The binder, a nanobody, covers a surface of a Nocardia resolvase/invertase-type recombinase catalytic domain-containing protein where the N-terminal segment, the end of an arginine-rich helix and nearby strands come together.

Target sequence: MSAEPDKSKWPKAIGYVRSDLAGDRRTEIDAAIRRRAAGAGYRLMGIVADGPVPDLLPALRRADAVAVITHDLEHVGGSPKSVCGFAALLTVDPADMWCWGYQPDW

Starting nanobody: EVQLVESGGGLVKPGGSLRLSCAASGFTFRLYAMAWFRQAPGKEREFVSKIDWALRTEYADSVKGRFTISRDNAKNSLYLQMNSLRAEDTAVYYCARFEYEGGEDSVIWGQGTLVTVSS

Predicted complex (target, then binder):
Amino acid sequence: MSAEPDKSKWPKAIGYVRSDLAGDRRTEIDAAIRRRAAGAGYRLMGIVADGPVPDLLPALRRADAVAVITHDLEHVGGSPKSVCGFAALLTVDPADMWCWGYQPDW
Amino acid sequence: EVQLVESGGGLVKPGGSLRLSCAASGFTFRLYAMAWFRQAPGKEREFVSKIDWALRTEYADSVKGRFTISRDNAKNSLYLQMNSLRAEDTAVYYCARFEYEGGEDSVIWGQGTLVTVSS
């Protein structure tokens, strides 16, 4: 039999959440991030809470991840530019995504 | 209601080509990774190919170099171009949408389309 889909080979993502923006909805937002990752074809390696957005780059490298998933752009400062310089960015609500051109080698 | 409808299956001789289509409805197609699976008689369903929202692709080793997955987000459609077909490619081919990660199997399946490769 040919191999079953090996989810360990799926591209990896990390979630990012600002606790102050999530408030009482933190559990709901975490679950939505997990669902968004699976639907987009990512293996979610974890959800990072708080900290400045540039610190996501070393977190992505530690996880061998290529995408950040967050609830909405407010969590990353209102613009996809804060992330798209080093990773793809996906949002939950409104659902959207931004690809950065560093995915393939030049 | 989420629906995936496959078409394009048929009878083809070894070495031939066939193109499968999957029409998707009931969800925002561009946001989802999509896949093809197949099931030969008496065997378990097996992975064939996956394409994500960023157009990154994955193929089972048995089809790599012969099959090409693609998508058209404007038409809510997924495709599988199958070249150099072999008898062992005979199977019902299923369009699939992934929804969950981890220990929960959340895959939405189409009804399947039969591909028969025979001399």
């Amino acid at each position: 039999m040919s191999a079953e889909p090996d989810k360990s080979k799926w591209p990896k993502a990390i979630g990012y959440v600002r606790s102050d923006l999530a408030g009482d909805r933190r559990t709901e937002i975490d679950a939505a991030i997990r669902r968004r990752a699976a639907g987009a074809g990512y293996r979610l390696m974890g959800i990072v809470a708080d900290g400045p957005v540039p610190d996501l780059l070393p977190a992505l490298r530690r996880a061998d991840a290529v995408a950040v998933i967050t609830h909405d752009l407010e969590h990353v400062g209102g613009s996809p530019k804060s992330v798209c310089g080093f990773a793809a960015l996906l949002t939950v609500d409104p659902a959207d995504m931004w690809c950065w051109g560093y995915q393939p080698d030049w | 209601e989420v629906q995936l409808v496959e078409s394009g299956g048929g009878l083809v001789k070894p070495g031939g080509s066939l193109r499968l289509s999957c029409a998707a409805s009931g969800f925002t197609f561009r946001l989802y990774a999509m896949a093809w699976f197949r099931q030969a008689p008496g065997k378990e369903r097996e992975f064939v190919s996956k394409i994500d929202w960023a157009l990154r692709t994955e193929y089972a080793d048995s089809v790599k170099g012969r099959f090409t997955i693609s998508r058209d987000n404007a038409k809510n459609s997924l495709y599988l171009q199958m070249n150099s077909l072999r008898a062992e490619d005979t199977a019902v081919y299923y369009c699939a949408r992934f929804e969950y990660e981890g220990g929960e199997d959340s895959v939405i399946w189409g009804q399947g389309t039969l591909v028969t490769v025979s001399s």

Structures and mutation effects alike come from computational prediction of the interface, with nothing measured. Numbering is sequential along each chain and follows no antibody scheme. Residues belong to the binder unless marked as the target's.

At the start, CDR1 meets the helix end at target Gly39, while Trp53 in CDR2 lies against a largely hydrophobic patch around target Leu90 and Met97. Each variant is built on and compared with the best design so far, called the template.

## Variant 1: Phe98Trp and Tyr100Phe

In CDR3, Phe98 rests on target Trp10 and Tyr100 on target Arg35. With both mutated, the ranking is essentially unchanged, and the template stays. Trp98 also reaches target Pro5, and Phe100 target Arg34, but losing the salt bridge from Arg30 to target Asp96 may offset these gains.

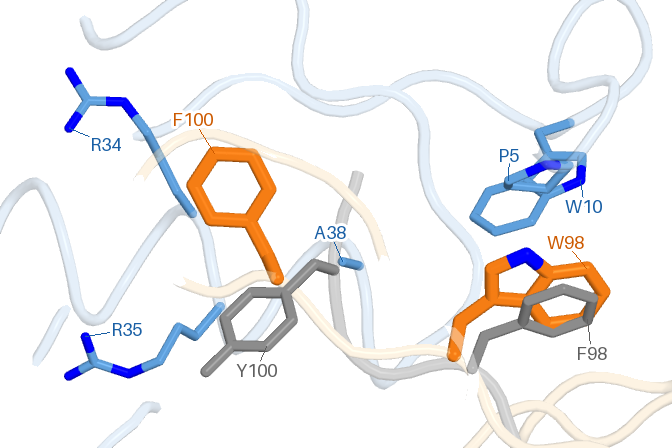
Phe98Trp and Tyr100Phe near target Trp10 and Arg35, with old side chains gray, new ones orange and target residues blue. Throughout, dashed lines are the polar contacts of just the one model drawn; a bond that most other predictions lack is treated as absent in the text.

## Variant 2: Asp52Tyr

Asp52 in CDR2 grazes target Pro11 and Ala40. Tyrosine here ranks worse, and the binder cannot be placed reliably. The ring may be too large for the space.

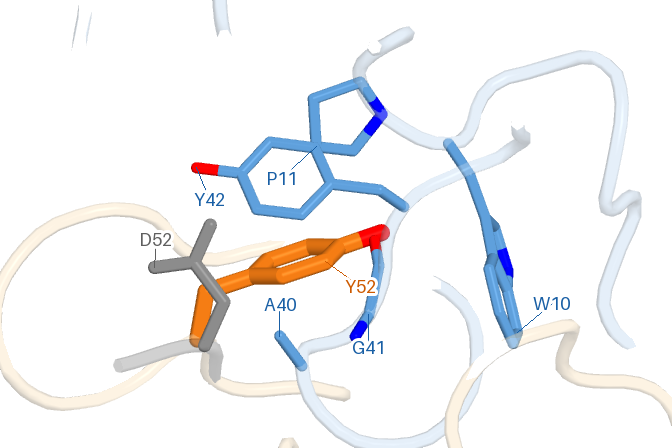
Asp52Tyr overlaid on the template's pose, near target Pro11 and Ala40.

## Variant 3: Ala33Ile

Ala33 in CDR1 forms a backbone-to-backbone hydrogen bond with target Gly39. Isoleucine is predicted to weaken binding. No dependable pose emerges, but a branched side chain could hold the backbones apart.

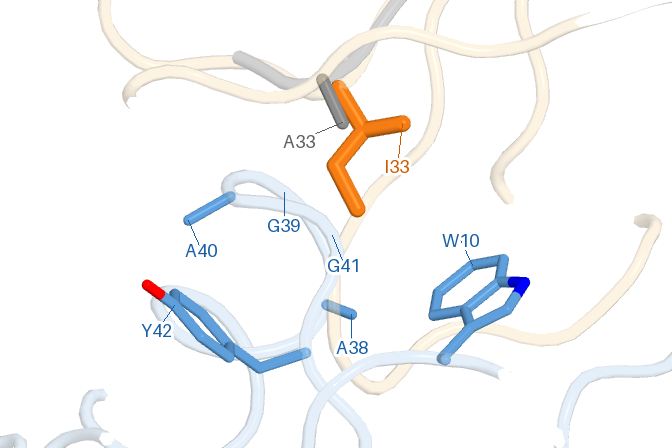
Ala33Ile on the template's pose, beside target Trp10 and Gly39.

## Variant 4: Glu99Thr and Glu101Gln

In CDR3, Glu99 lightly contacts target Arg35, Ala38 and Gly39, and Glu101 skims target Lys7 and Ala38. Replacing both ranks worse and leaves the placement uncertain. Negative charge may matter beside this basic surface.

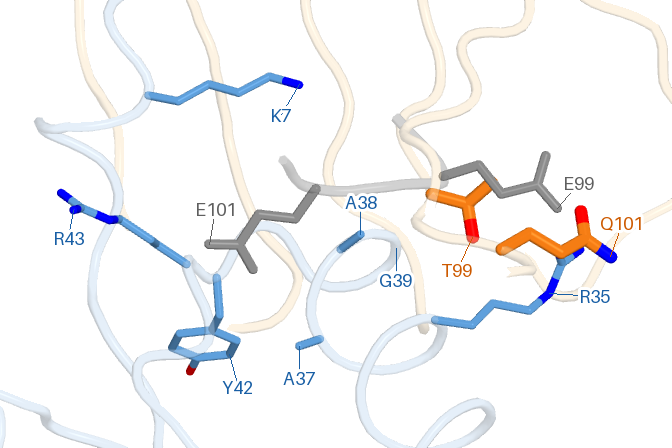
Glu99Thr and Glu101Gln on the template's pose, near target Lys7 and Arg35.

## Variant 5: Leu31Ile and Asp52Tyr

Leu31 in CDR1 lies against target Ala95 and Met97, and Asp52 borders target Pro11 and Ala40. The pair of mutations is predicted to destabilize the complex, with no clear pose. Asp52Tyr was unfavorable alone, so little can be inferred about Ile31.

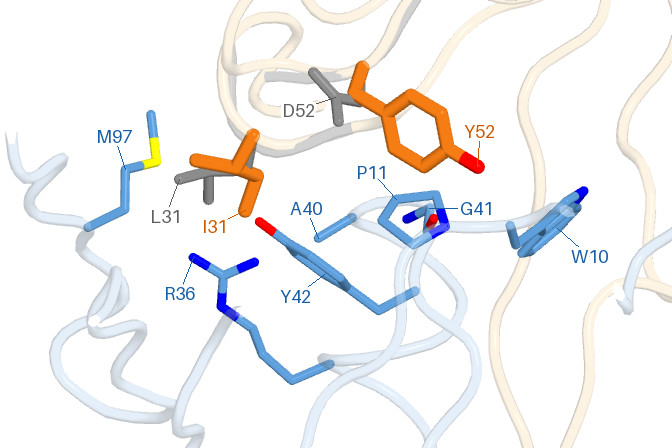
Leu31Ile and Asp52Tyr on the template's pose, near target Met97 and Pro11.

## Variant 6: Ala54Glu and Asp105Ser

Neither Ala54 in CDR2 nor Asp105 in CDR3 touches the target consistently. The modelled interface improves greatly, and this variant becomes the template. Glu54 hydrogen-bonds to target Tyr42, Ser105 to target Lys7, and the Leu31 backbone to target Arg36. These bonds may secure the loops, though neither mutation can be credited separately.

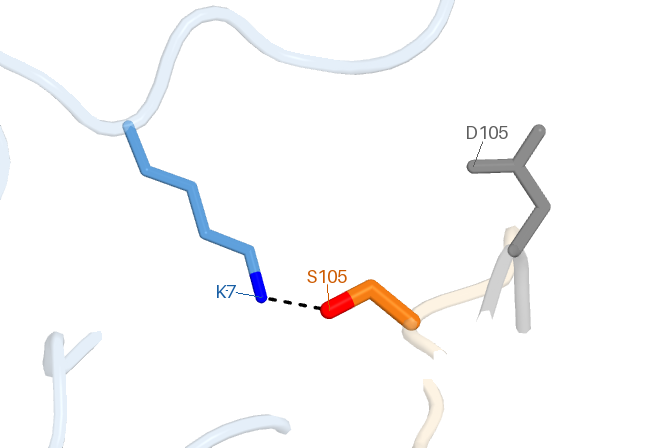
Asp105Ser beside target Lys7, with the previous binder overlaid on the new pose.

## Variant 7: Leu31Phe and Ala33Arg

Leu31 now contacts target Arg36, Ala95 and Met97, while Ala33 keeps its bond to target Gly39. Enlarging both ranks far worse and yields no trustworthy pose. Crowding at the helix end is a plausible cause.

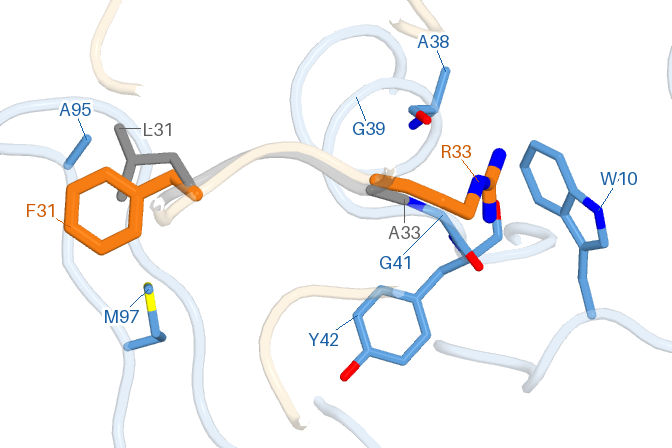
Leu31Phe and Ala33Arg on the template's pose, near target Met97 and Gly39.

## Variant 8: Arg56Ile and Glu58Asp

In CDR2, Arg56 leans on target Pro11 and Glu58 forms a salt bridge with target Lys9. Predicted binding weakens sharply, and the new contacts are uncertain. The shorter side chains may fail to reach their partners.

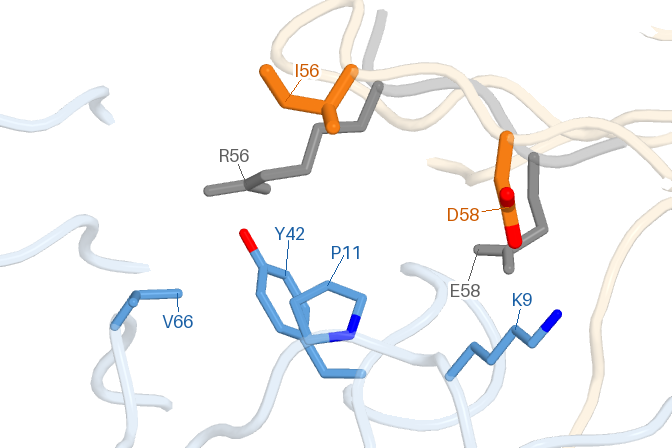
Arg56Ile and Glu58Asp near target Pro11 and Lys9.

## Variant 9: Gly102Asp

Gly102 in CDR3 has no persistent partner on the target. Aspartate ranks better and is carried into the template. It only brushes target Glu4 and Lys7, while Lys50 gains a hydrogen bond to the backbone of target Gly41 and Ser105 loses its bond to target Lys7. The benefit may be indirect, through a less flexible loop.

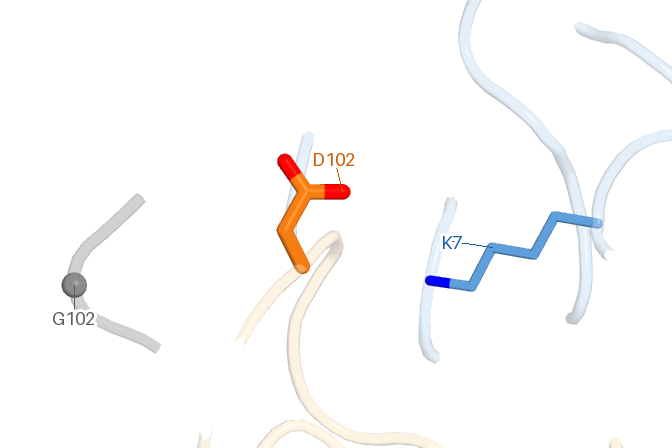
Gly102Asp beside target Lys7, with the previous binder overlaid on the new pose.

## Variant 10: Glu99Asp

Glu99 makes glancing contact with target Arg35 and Ala38. Shortening it leaves predicted binding about level, so the template is kept. Aspartate makes the same light contacts, suggesting that length matters little when the charge remains.

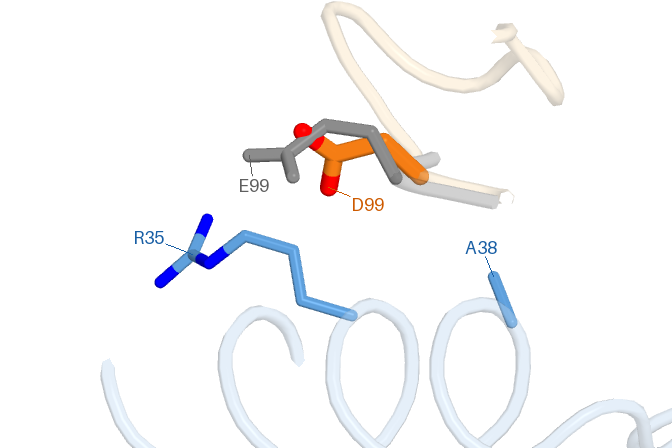
Glu99Asp next to target Arg35 and Ala38.

## Variant 11: Val107Leu

Val107 in CDR3 makes no stable target contact. With leucine, the modelled interface deteriorates markedly. Leu107 grazes target Met1 and Ala3, while Phe37 loses target Pro5 and Lys50 loses its bond to target Gly41. Valine may support a loop shape that seats the binder well.

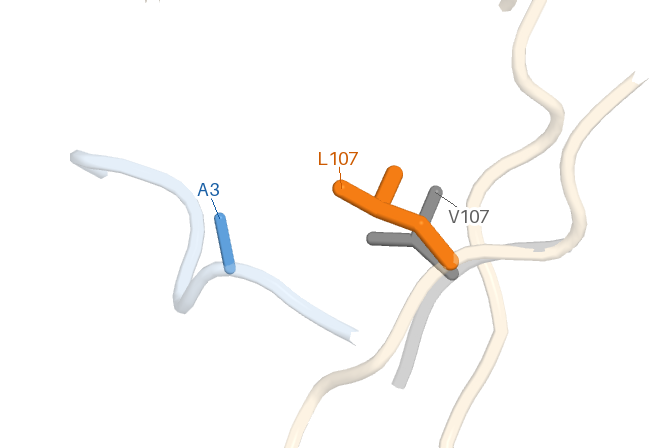
Val107Leu near target Ala3.

## Variant 12: Ala33Leu and Gly103Leu

Ala33 bonds to target Gly39 and fits against target Ala40, while Gly103 in CDR3 skims target Glu4. The double mutant ranks far worse. Leu33 keeps the backbone bond and reaches target Trp10 and Gly41, but Lys50 loses its hold on the latter, and Leu103 finds no steady partner. Leu33 may displace Lys50, although losing a flexible glycine could also contribute.

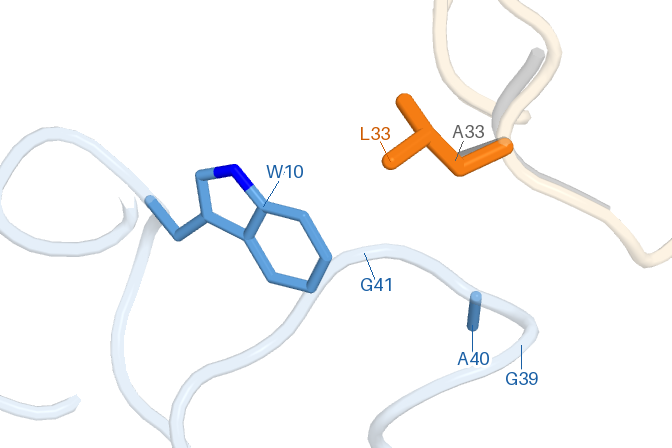
Ala33Leu among target Trp10, Gly39, Ala40 and Gly41.

## Variant 13: Phe98Ile

Phe98 now sits against target Pro5 and Trp10. Isoleucine is predicted to destabilize the complex substantially. It retains only target Trp10, which suggests that spanning both residues takes a broad aromatic ring.

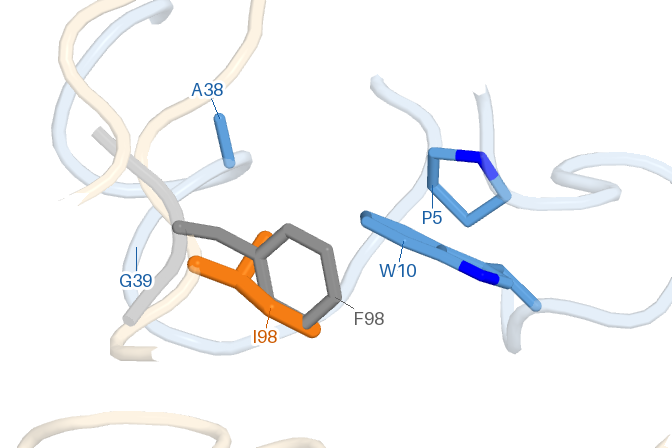
Phe98Ile beside target Pro5 and Trp10.

## Variant 14: Glu58Asp and Asp102Gly

Glu58 pairs with target Lys9, and Asp102 lightly touches target Glu4 and Lys7. This combination ranks worse. Asp58 loses the salt bridge, and Gly102 has no regular contact. Undoing the favorable Gly102Asp could explain the result alone, so the cost of Asp58 is unclear.

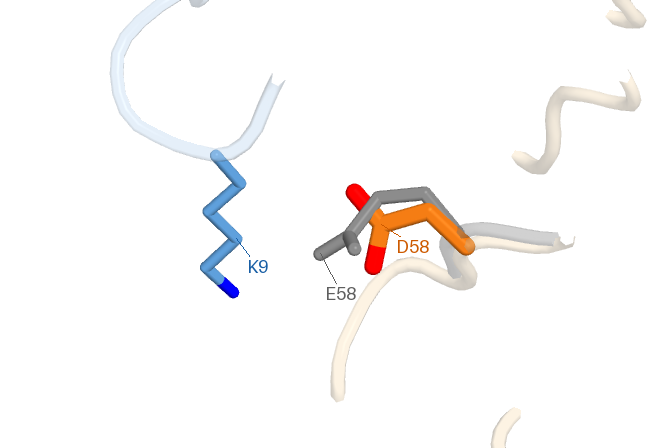
Glu58Asp beside target Lys9.

## Variant 15: Asp52Asn and Glu101Ser

Asp52 still borders target Pro11 and Ala40, while Glu101 now has a salt bridge with target Arg34 and a backbone hydrogen bond to target Lys7. Neutralizing both is predicted to weaken binding greatly. The pose is unresolved, but either lost charge could be responsible.

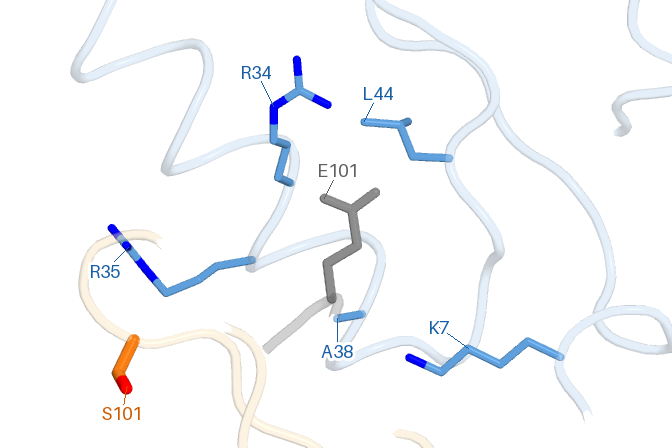
Glu101Ser on the template's pose, near target Lys7 and Arg34.

## Variant 16: Asp52Leu and Glu58Asn

These mutations remove the acid beside target Pro11 and Ala40 and the one paired with target Lys9. The variant ranks far worse, with no reliable placement. Reduced attraction to a basic surface is again a possible reason.

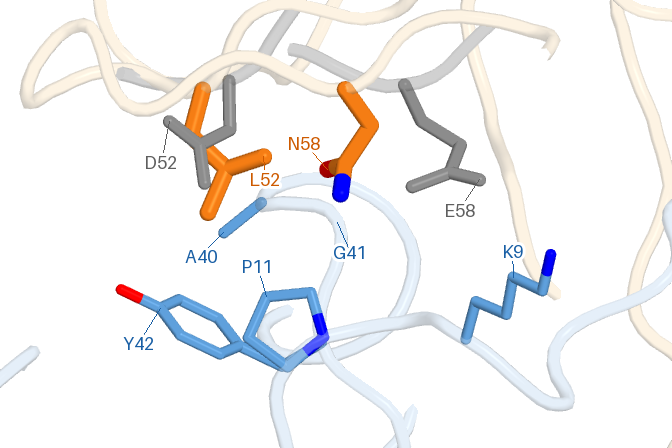
Asp52Leu and Glu58Asn near target Lys9, Pro11 and Ala40.

## Variant 17: Arg56Thr and Tyr100Asp

Arg56 rests on target Pro11, and Tyr100 on target Arg35. The modelled interface deteriorates severely, leaving no credible pose. Both replacements offer less packing surface, for which an added negative charge apparently cannot compensate.

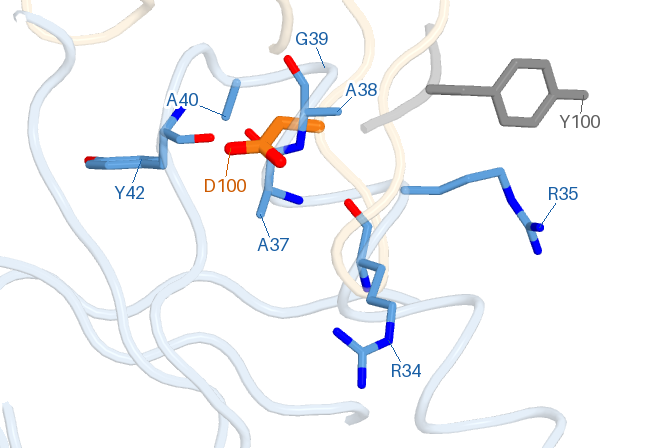
Tyr100Asp on the template's pose, near target Arg34 and Arg35.

## Variant 18: Arg56Lys and Phe98Trp

Arg56 contacts target Pro11, while Phe98 bridges target Pro5 and Trp10. Together these conservative mutations rank far worse, and the binder's position is uncertain. Trp98 was tolerated in variant 1, which casts suspicion on Lys56, but the template and accompanying mutation differed there.

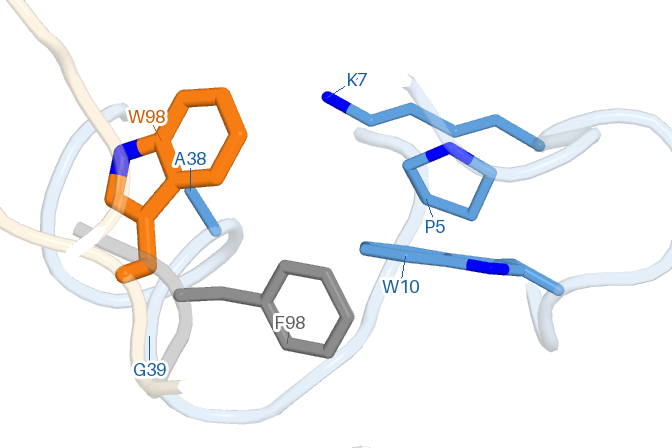
Phe98Trp on the template's pose, near target Pro5 and Trp10.

## The overall best design

Variant 9, carrying Ala54Glu, Gly102Asp and Asp105Ser, is the best design. It ranks far better than the start, and its interface is predicted with moderate confidence.

Final sequence: EVQLVESGGGLVKPGGSLRLSCAASGFTFRLYAMAWFRQAPGKEREFVSKIDWELRTEYADSVKGRFTISRDNAKNSLYLQMNSLRAEDTAVYYCARFEYEDGESSVIWGQGTLVTVSS

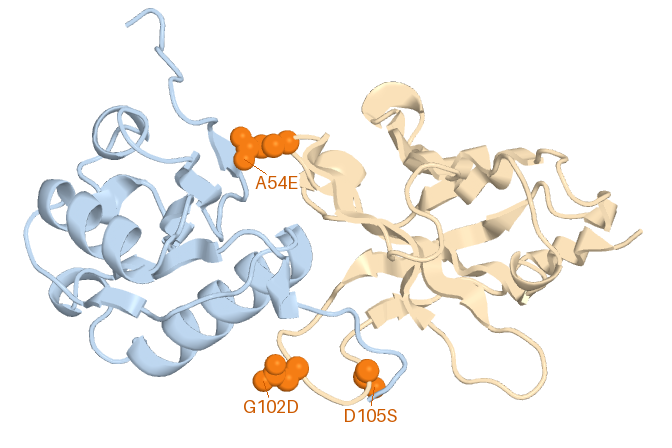
The final complex, with the target pale blue, the binder pale orange and the side chains changed from the start as orange spheres.

## What this target wants from a binder

The predictions favor aromatic packing around a close backbone contact. Trp53 covers the target's strand patch and hydrogen-bonds to target Tyr42, Leu31 meets target Met97, and Phe98 spans target Pro5 and Trp10, with framework Phe37 and Phe47 also against that proline. A small residue is favored at position 33, opposite target Gly39.

Around this center, they favor complementary charges: Glu58 for target Lys9, Glu101 for target Arg34 and Arg30 for target Asp96. Arg56 and Tyr100 add packing. Asp102 and the Glu54 and Ser105 pair are also favored, although none is a main contact in the final model.

The clearest changes to avoid, each tested alone, are isoleucine at 33 or 98, tyrosine at 52 and leucine at 107. Replacing Arg56 or neutralizing the acids at 58, 99 and 101 also looks unfavorable in the predictions, though that evidence comes only from paired mutations.